Designing a nanobody against a Burkholderia acyl carrier protein

The target, an acyl carrier protein family protein from an unclassified Burkholderia: MENGIAEKNAFVAKVIGILEHIMAHKELDIHIEPDTPLFDSRILDSVTFVEFITALEVELDVSVPDQKMSTQFFATPAHIGEHFGN

The starting nanobody, numbered sequentially along the chain rather than by an antibody scheme: QVQLVESGGGLVQAGDSLTLSCAASGRRFRHMAKGWFRQHPGKEREFVASIGLFGDITYYADSVKGRFTISRDDVKNMVYLQMNSLKPEDTAVYYCAAAWSLRPVTSPEEYDYWGQGTQVTVSS

This is the structural model for those sequences.
């Protein structure tokens, strides 16, 4: 139990780190939490979504199939962890 | 913007240990990969060590592997180079650098910000 929860938390923390990296590169120093609504807060948009997917696949060895390239799977860092963090 | 300031250099004896510190201004530094480079008299800067955004991936030049350790403290906005078993050939000016990259990078061309350097001199 502890190992599985720790692994998921570590994945979500890396997801947040990637998002904050993208924002900081754009000169936005914002804090992102596991329940932060990524599209409503404008952290993800048509441009940053592509940047984020690329980083997610390269850095976290995630494969994002075409049918999962939609806002419902990327609503929050926690949602990303649930859908991709195995 | 990001400003990097190295400290901790000096004159030491062969076999000694020394810790270099790199202080950064600006909170954006914690979102960057970090590296250490060094420059021997009359030579180009050469790679020493680098550490990725998450701190779990590090690279070292072969000449320092096993003796040097890079680490980062994002709360204090610092990056460190612990140098053990120093040799006269480690004598150089050491530069801290930061890159807009998630992974550690080893080429100086990939680094966006550089410190002014700190001298390390190792006498035999």
């Amino acid at each position: 139990m502890e190992n599985g929860i720790a692994e998921k938390n570590a994945f979500v923390a890396k997801v947040i780190g990637i998002l904050e990296h993208i924002m900081a590169h754009k000169e936005l120093d914002i804090h992102i939490e596991p329940d932060t609504p990524l599209f409503d807060s404008r952290i993800l948009d048509s441009v940053t979504f592509v940047e984020f997917i690329t980083a997610l696949e390269v850095e976290l060895d995630v494969s994002v199939p075409d049918q999962k390239m939609s806002t419902q799977f990327f609503a929050t860092p926690a949602h990303i962890g649930e859908h991709f963090g195995n | 913007q990001v400003q990097l300031v190295e400290s901790g250099g000096g004159l030491v004896q062969a076999g000694d240990s020394l810790t270099l510190s790199c202080a950064a201004s600006g909170r954006r530094f914690r979102h960057m990969a970090k590296g250490w480079f060094r420059q021997h008299p009359g030579k180009e800067r050469e790679f020493v060590a680098s550490i990725g955004l998450f701190g779990d991936i590090t690279y070292y030049a072969d000449s320092v592997k096993g003796r040097f350790t890079i680490s980062r403290d994002d709360v204090k906005n610092m990056v460190y180079l612990q140098m053990n078993s120093l040799k006269p050939e480690d004598t150089a000016v050491y530069y801290c650098a930061a890159a807009w990259s998630l992974r550690p990078v080893t080429s100086p061309e990939e680094y966006d910000y550089w410190g002014q350097g700190t001298q390390v001199t190792v006498s035999s």

Every structure and binding effect described here is predicted by computation, not measured.

Round 1. Weaker or stronger: the binder with R28Q and H31K, both in CDR1? Prediction: much weaker. In the starting design, R28 hydrogen-bonds to the backbone of target A24, while H31 rests against target E20 and A24 and bonds through its own backbone to target H21. The variant has no reliable bound structure, and the loss cannot be assigned to either substitution alone.

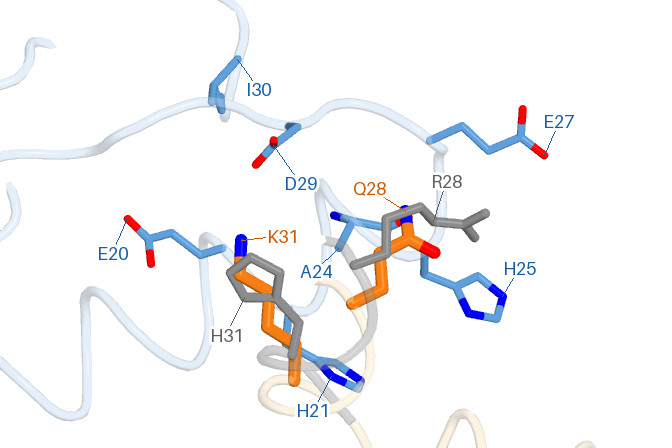
H31K and R28Q near target E20, H21, A24 and H25, with old side chains in gray, new ones in orange and target residues in blue. The close-ups each come from a single predicted structure, whose polar contacts are dashed; only those that persist from model to model count as bonds in the text.

Round 2. Do L53R in CDR2 and W100S in CDR3 make the binder bind the target better? Prediction: no, it binds far worse. L53 lies against target H21, and W100 covers target A24 and H25. With a charged chain replacing the leucine and a small polar one replacing the tryptophan, no dependable complex emerges. Lost nonpolar contact at either site could be responsible.

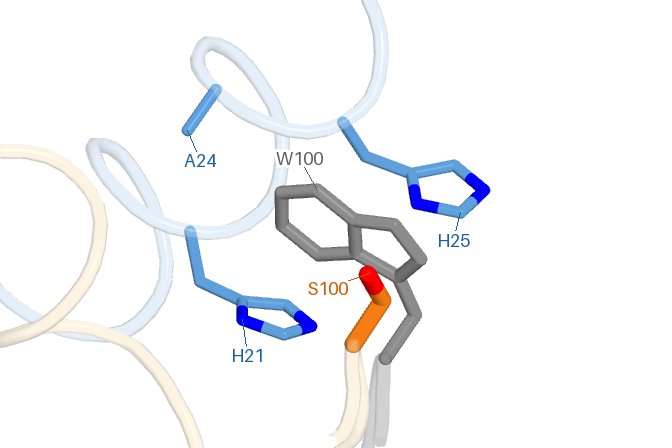
W100S beside target H21, A24 and H25.

Round 3. Is L102F, in CDR3, tolerated without loss of affinity? Prediction: no, much affinity is lost. L102 nestles against target I18, H21 and E59. Phenylalanine is also hydrophobic, yet the variant cannot be placed on the target with any certainty, so there are no new contacts to explain the drop.

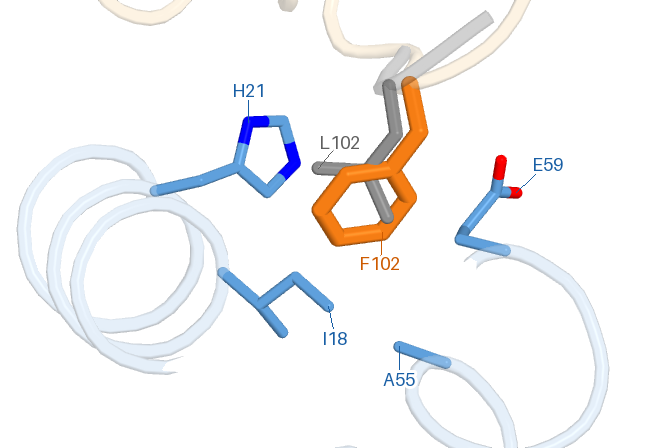
L102F with target I18, H21, A55 and E59.

Round 4. Weaker or stronger: the binder with R30G in CDR1? Prediction: much weaker. R30 has no lasting contact with the target, yet without it the binding arrangement becomes uncertain. The contacts do not explain this. Glycine may loosen the loop, or the positive charge may matter near an acidic target.

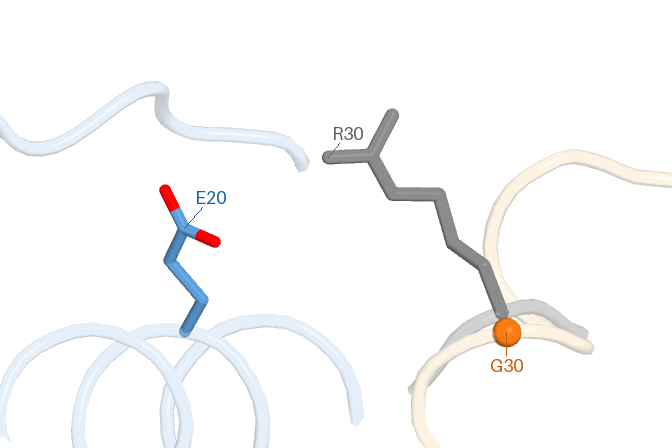
R30G near target E20.

Round 5. Do R28Y and L102I improve binding? Prediction: no, binding stays about the same. Y28 trades the hydrogen bond to the backbone of target A24 for one to the backbone of target E27, and spreads over target A24, E27, L28 and D29. I102 touches the same residues as the leucine. The broader contact brings no net gain, and the starting design remains the running best.

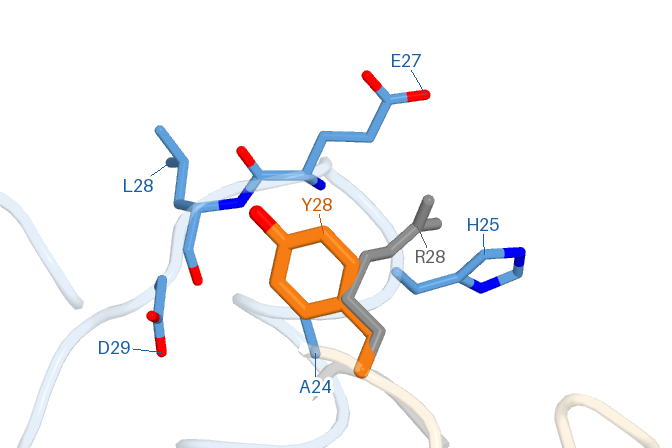
R28Y with target A24, H25, E27, L28 and D29.

Round 6. Is R28K tolerated without loss of affinity? Prediction: yes, and affinity even improves greatly. Lysine keeps the positive charge but gives up the hydrogen bond to target A24 and forms no persistent contact in its place. That bond is evidently dispensable, though the contacts leave the gain unexplained. R28K enters the running best.

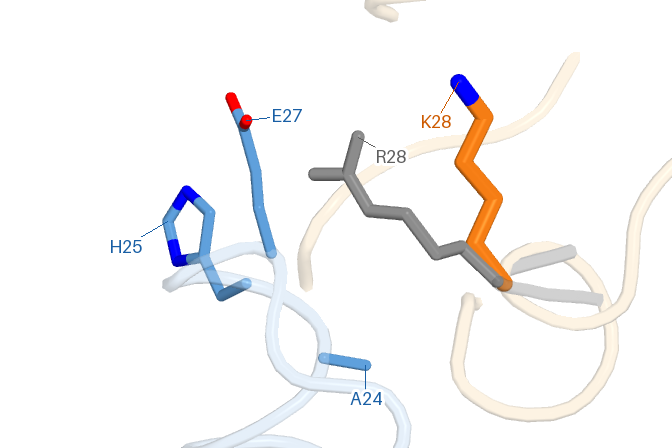
R28K near target A24, H25 and E27.

Round 7. Weaker or stronger: the binder with R27F in CDR1? Prediction: stronger. R27 forms a salt bridge with target D29, whereas F27 lies across target A24, E27, L28 and D29, mostly a loop just past a helix. New salt bridges also link binder K28 to target E27 and binder R30 to target D29. The ring probably buries more surface while its neighbors take over the charge pairing. R27F is carried forward.

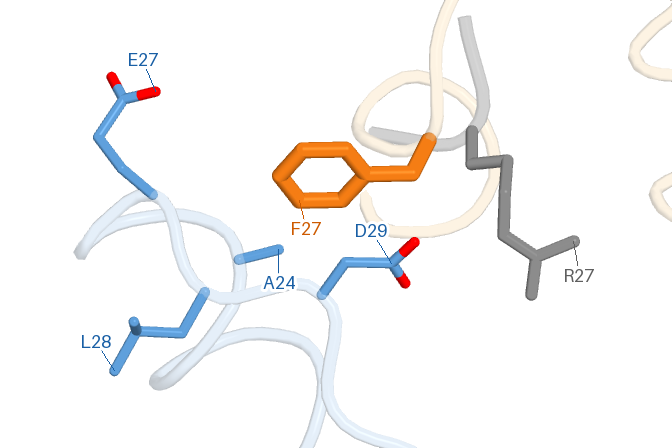
R27F with target A24, E27, L28 and D29.

Round 8. Do S101T and L102Y, both in CDR3, make the binder bind better? Prediction: yes, binding goes up. Binder residue 101 only grazes target H21, before and after. Y102 keeps the leucine's contacts with target I18, H21 and E59 and also reaches target A55. Elsewhere, binder F54 gains target L60 and leaves G17, binder H31 loses some contact with target H21, and the R30 salt bridge disappears. A snugger fit between the target's helices may help, but neither substitution can take sole credit. Both join the running best.

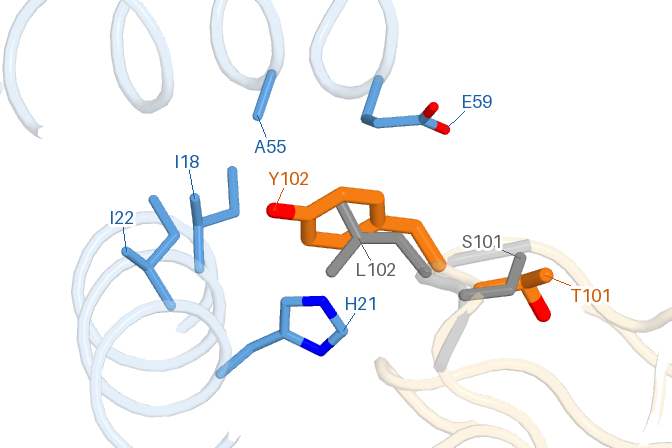
L102Y and S101T with target I18, H21, I22, A55 and E59.

Round 9. Are F27I and the CDR2 substitution D56R tolerated without loss of affinity? Prediction: no, affinity falls sharply. The pair removes the ring lying on the target's loop and puts a positive charge where D56 forms a salt bridge with target K14. No trustworthy complex results. Charge repulsion and lost packing are both plausible causes.

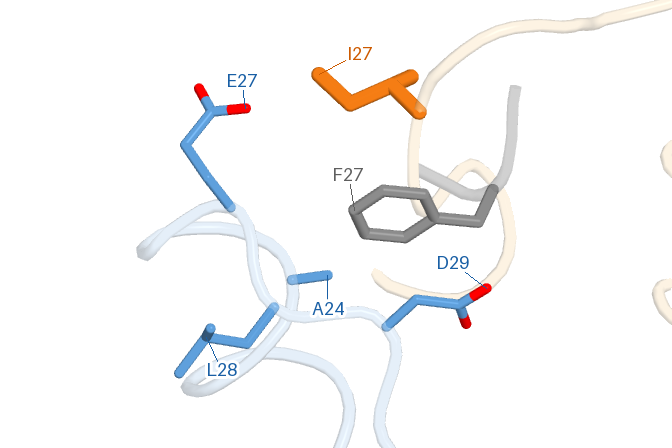
F27I, laid onto the earlier design's pose, with target A24, E27, L28 and D29.

Round 10. Weaker or stronger: the binder with F54Y in CDR2 and the reversion T101S? Prediction: much weaker. F54 sits against target K14, I18 and L60. Y54 stays on K14 and hydrogen-bonds to its backbone, but loses both hydrophobic partners. S101 skims target H21 just as threonine does. The contacts suggest that the added hydroxyl suits this greasy patch poorly, although the reversion may contribute.

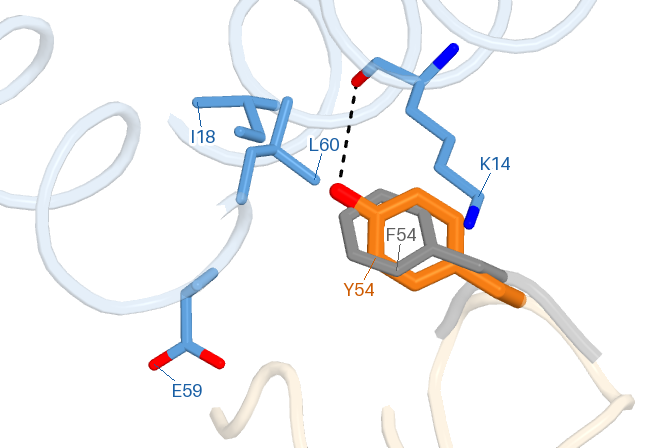
F54Y with target K14, I18, E59 and L60.

Round 11. Does D56H make the binder bind better? Prediction: no, it binds worse. The salt bridge to target K14 vanishes, H56 finds no stable partner, and binder F54 loses touch with target L60. A largely neutral histidine probably cannot stand in for a carboxylate opposite the lysine.

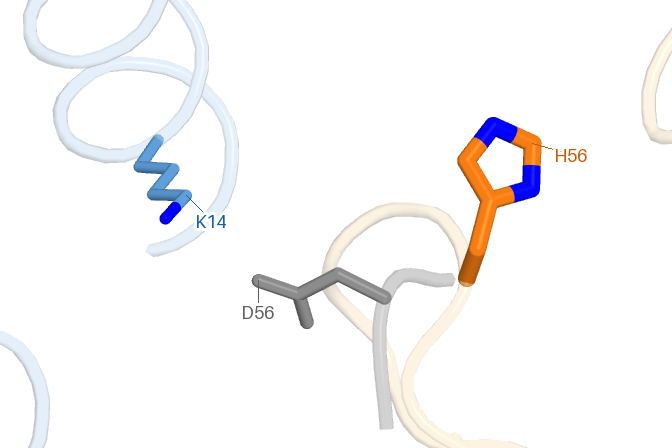
D56H near target K14.

Round 12. Is H31F tolerated without loss of affinity? Prediction: no, affinity is lost. F31 meets target E20 and A24 as histidine does and keeps the backbone hydrogen bond to target H21, so the contacts do not show why. Histidine's smaller, polar ring may be a better neighbor for the acidic E20.

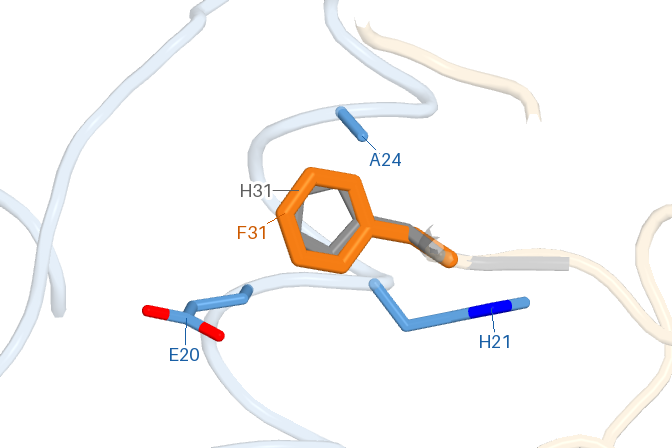
H31F with target E20, H21 and A24.

Round 13. Weaker or stronger: the binder with D56E and Y102W? Prediction: much weaker. E56 preserves the salt bridge to target K14, but W102 holds only target I18 and E59, losing H21 and A55. Binder F54 shifts from target L60 to G17, and binder R30 regains its bridge to target D29. Tryptophan may be too bulky to seat properly, though the longer acid could also cost something.

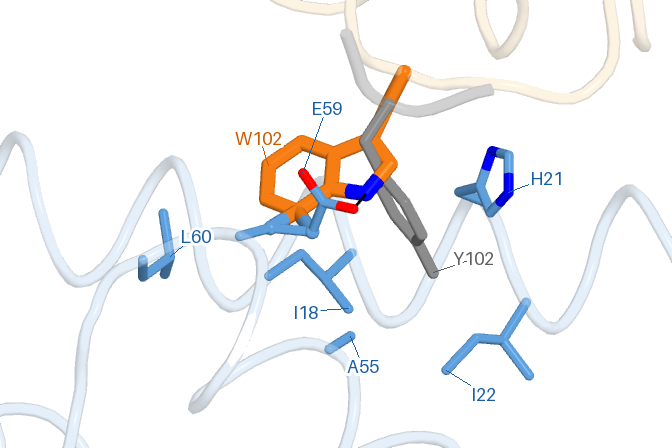
Y102W with target I18, H21, I22, A55, E59 and L60.

Round 14. Does H31G improve binding? Prediction: no, it binds far worse. The hydrogen bond to target H21 survives, since it comes from the binder's backbone, but the packing against target E20 and A24 is gone. Together with round 12, this suggests that the position needs a side chain to fill the space, and that histidine does so better than phenylalanine.

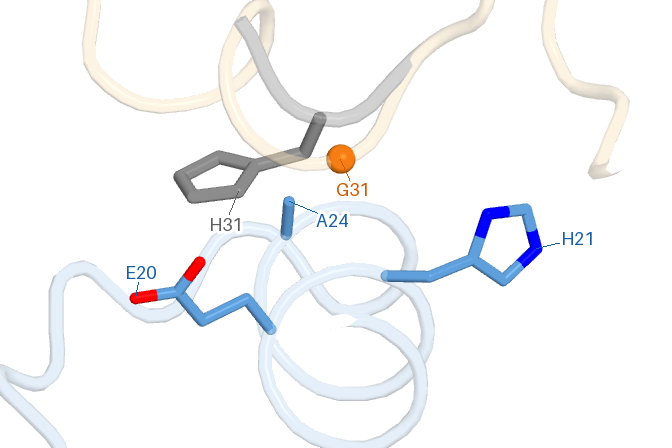
H31G with target E20, H21 and A24.

Round 15. Are H31F and W100V tolerated together? Prediction: no, much affinity is lost. In the running best, W100 spans target H21, A24 and H25, next to where binder H31 sits. The variant yields no convincing bound structure. H31F alone costs less, which suggests that shrinking the tryptophan adds to the damage even when the replacement is hydrophobic.

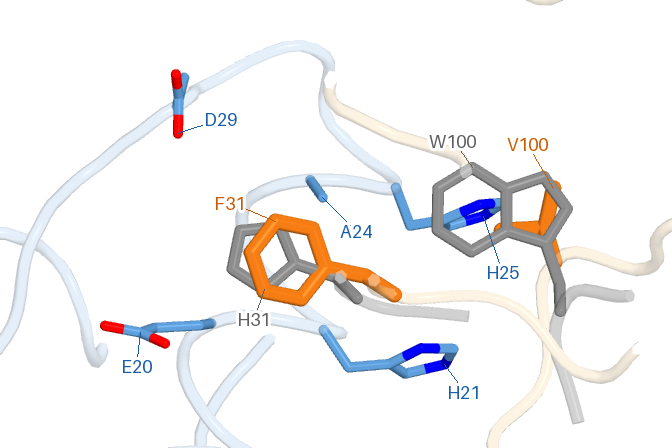
H31F and W100V with target E20, H21, A24 and H25.

Round 16. Weaker or stronger: the binder with Y102R? Prediction: weaker. R102 still touches target I18, H21 and E59, adding a hydrogen bond to H21 and a salt bridge to E59, but it misses target A55. Binder R103 loses its own bridge to E59, and binder F54 moves from target L60 to G17. The new arginine seems to take over an existing charge pair while fitting the site less well.

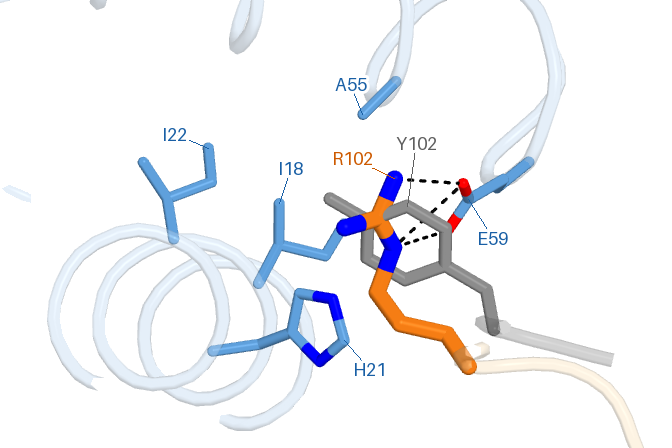
Y102R with target I18, H21, I22, A55 and E59.

Round 17. Do W100T and Y102E make the binder bind better? Prediction: no, it binds far worse. Both aromatic side chains leave the surface around target H21, and the variant settles into no reliable position. Threonine offers little area, and glutamate could be repelled by target E59, but their effects cannot be separated.

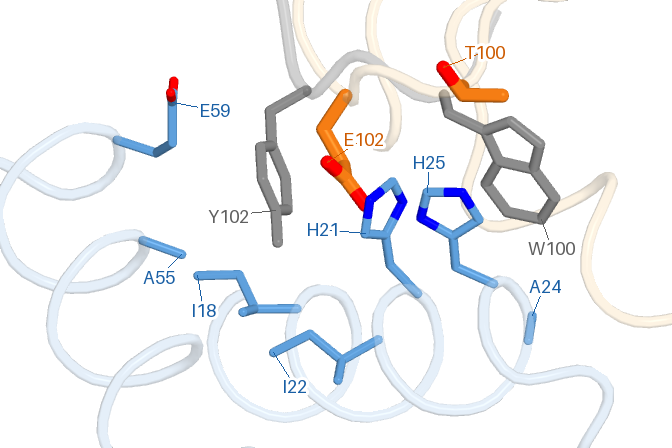
Y102E and W100T, laid onto the earlier design's pose, with target I18, H21, A24, H25, A55 and E59.

Round 18. Is W100Q tolerated without loss of affinity? Prediction: no, affinity drops steeply. Q100 hydrogen-bonds to target H25 but gives up the tryptophan's packing on target H21, A24 and H25, while binder F54 picks up target G17. This substitution isolates position 100 and suggests that a polar bond cannot replace the broad ring, in line with the serine, valine and threonine variants.

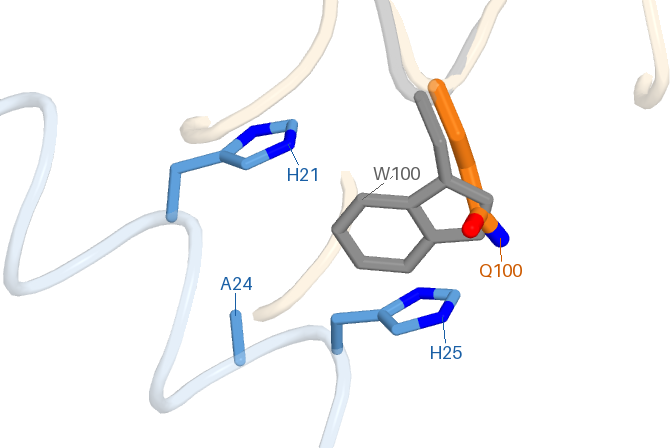
W100Q with target H21, A24 and H25.

Round 19. Weaker or stronger: the binder with Y102I? Prediction: neither, it is about the same. I102 keeps target I18, H21 and E59 and lets go of A55, while binder R103 gains packing against target E59. Neither the aromatic ring nor the A55 contact appears essential, which cautions against crediting tyrosine alone for round 8. The running best keeps Y102.

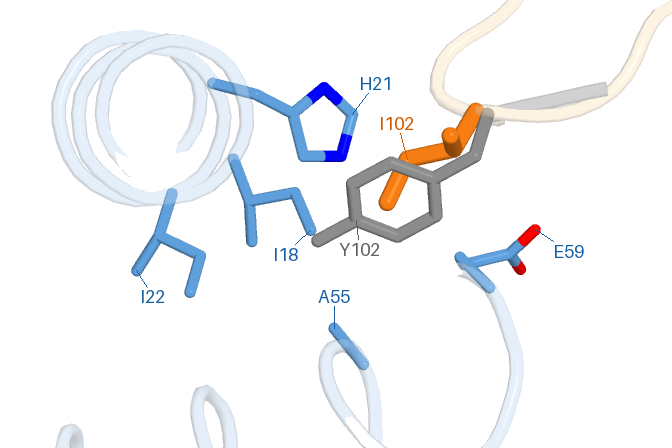
Y102I with target I18, H21, I22, A55 and E59.

The best design overall is that of round 8, carrying R27F, R28K, S101T and L102Y. It is predicted to bind far better than the start, and its interface is modelled with confidence.

Its sequence: QVQLVESGGGLVQAGDSLTLSCAASGFKFRHMAKGWFRQHPGKEREFVASIGLFGDITYYADSVKGRFTISRDDVKNMVYLQMNSLKPEDTAVYYCAAAWTYRPVTSPEEYDYWGQGTQVTVSS

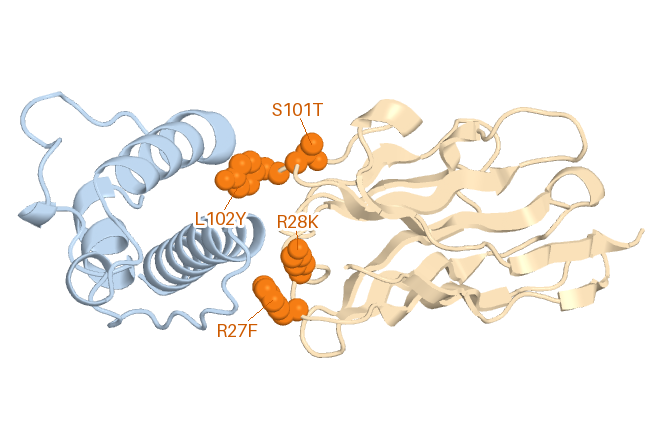
The whole final complex, with the target in pale blue, the binder in pale orange and the side chains that differ from the start as orange spheres.

What does this target want from a binder? The predictions favor close packing around the target helix that carries I18, H21 and A24, with complementary charges at the edges. In CDR3, they favor tryptophan at 100 over target H21, A24 and H25, and tyrosine or isoleucine at 102 against target I18, H21 and E59. In CDR1, they favor phenylalanine at 27 on the target's loop, lysine at 28 opposite target E27, and histidine at 31 beside target E20. In CDR2, they favor phenylalanine at 54 on target I18 and L60, and aspartate at 56 opposite target K14. Binder L53 rests on target H21, and binder R103 bonds to target E59 and the backbone of V58, though neither is tested alone.

The predictions argue against glycine at binder positions 30 and 31, phenylalanine at 31, smaller side chains at 100, removing the negative charge at 56, and arginine at 102. Phenylalanine at 102 also fares badly in the starting design, so hydrophobicity alone is no guide there. Tyrosine at 54 and tryptophan or glutamate at 102 are suspect, but appear only in pairs. At positions 54, 100 and 102, variants that gain a hydrogen bond while giving up packing are all predicted to bind more weakly.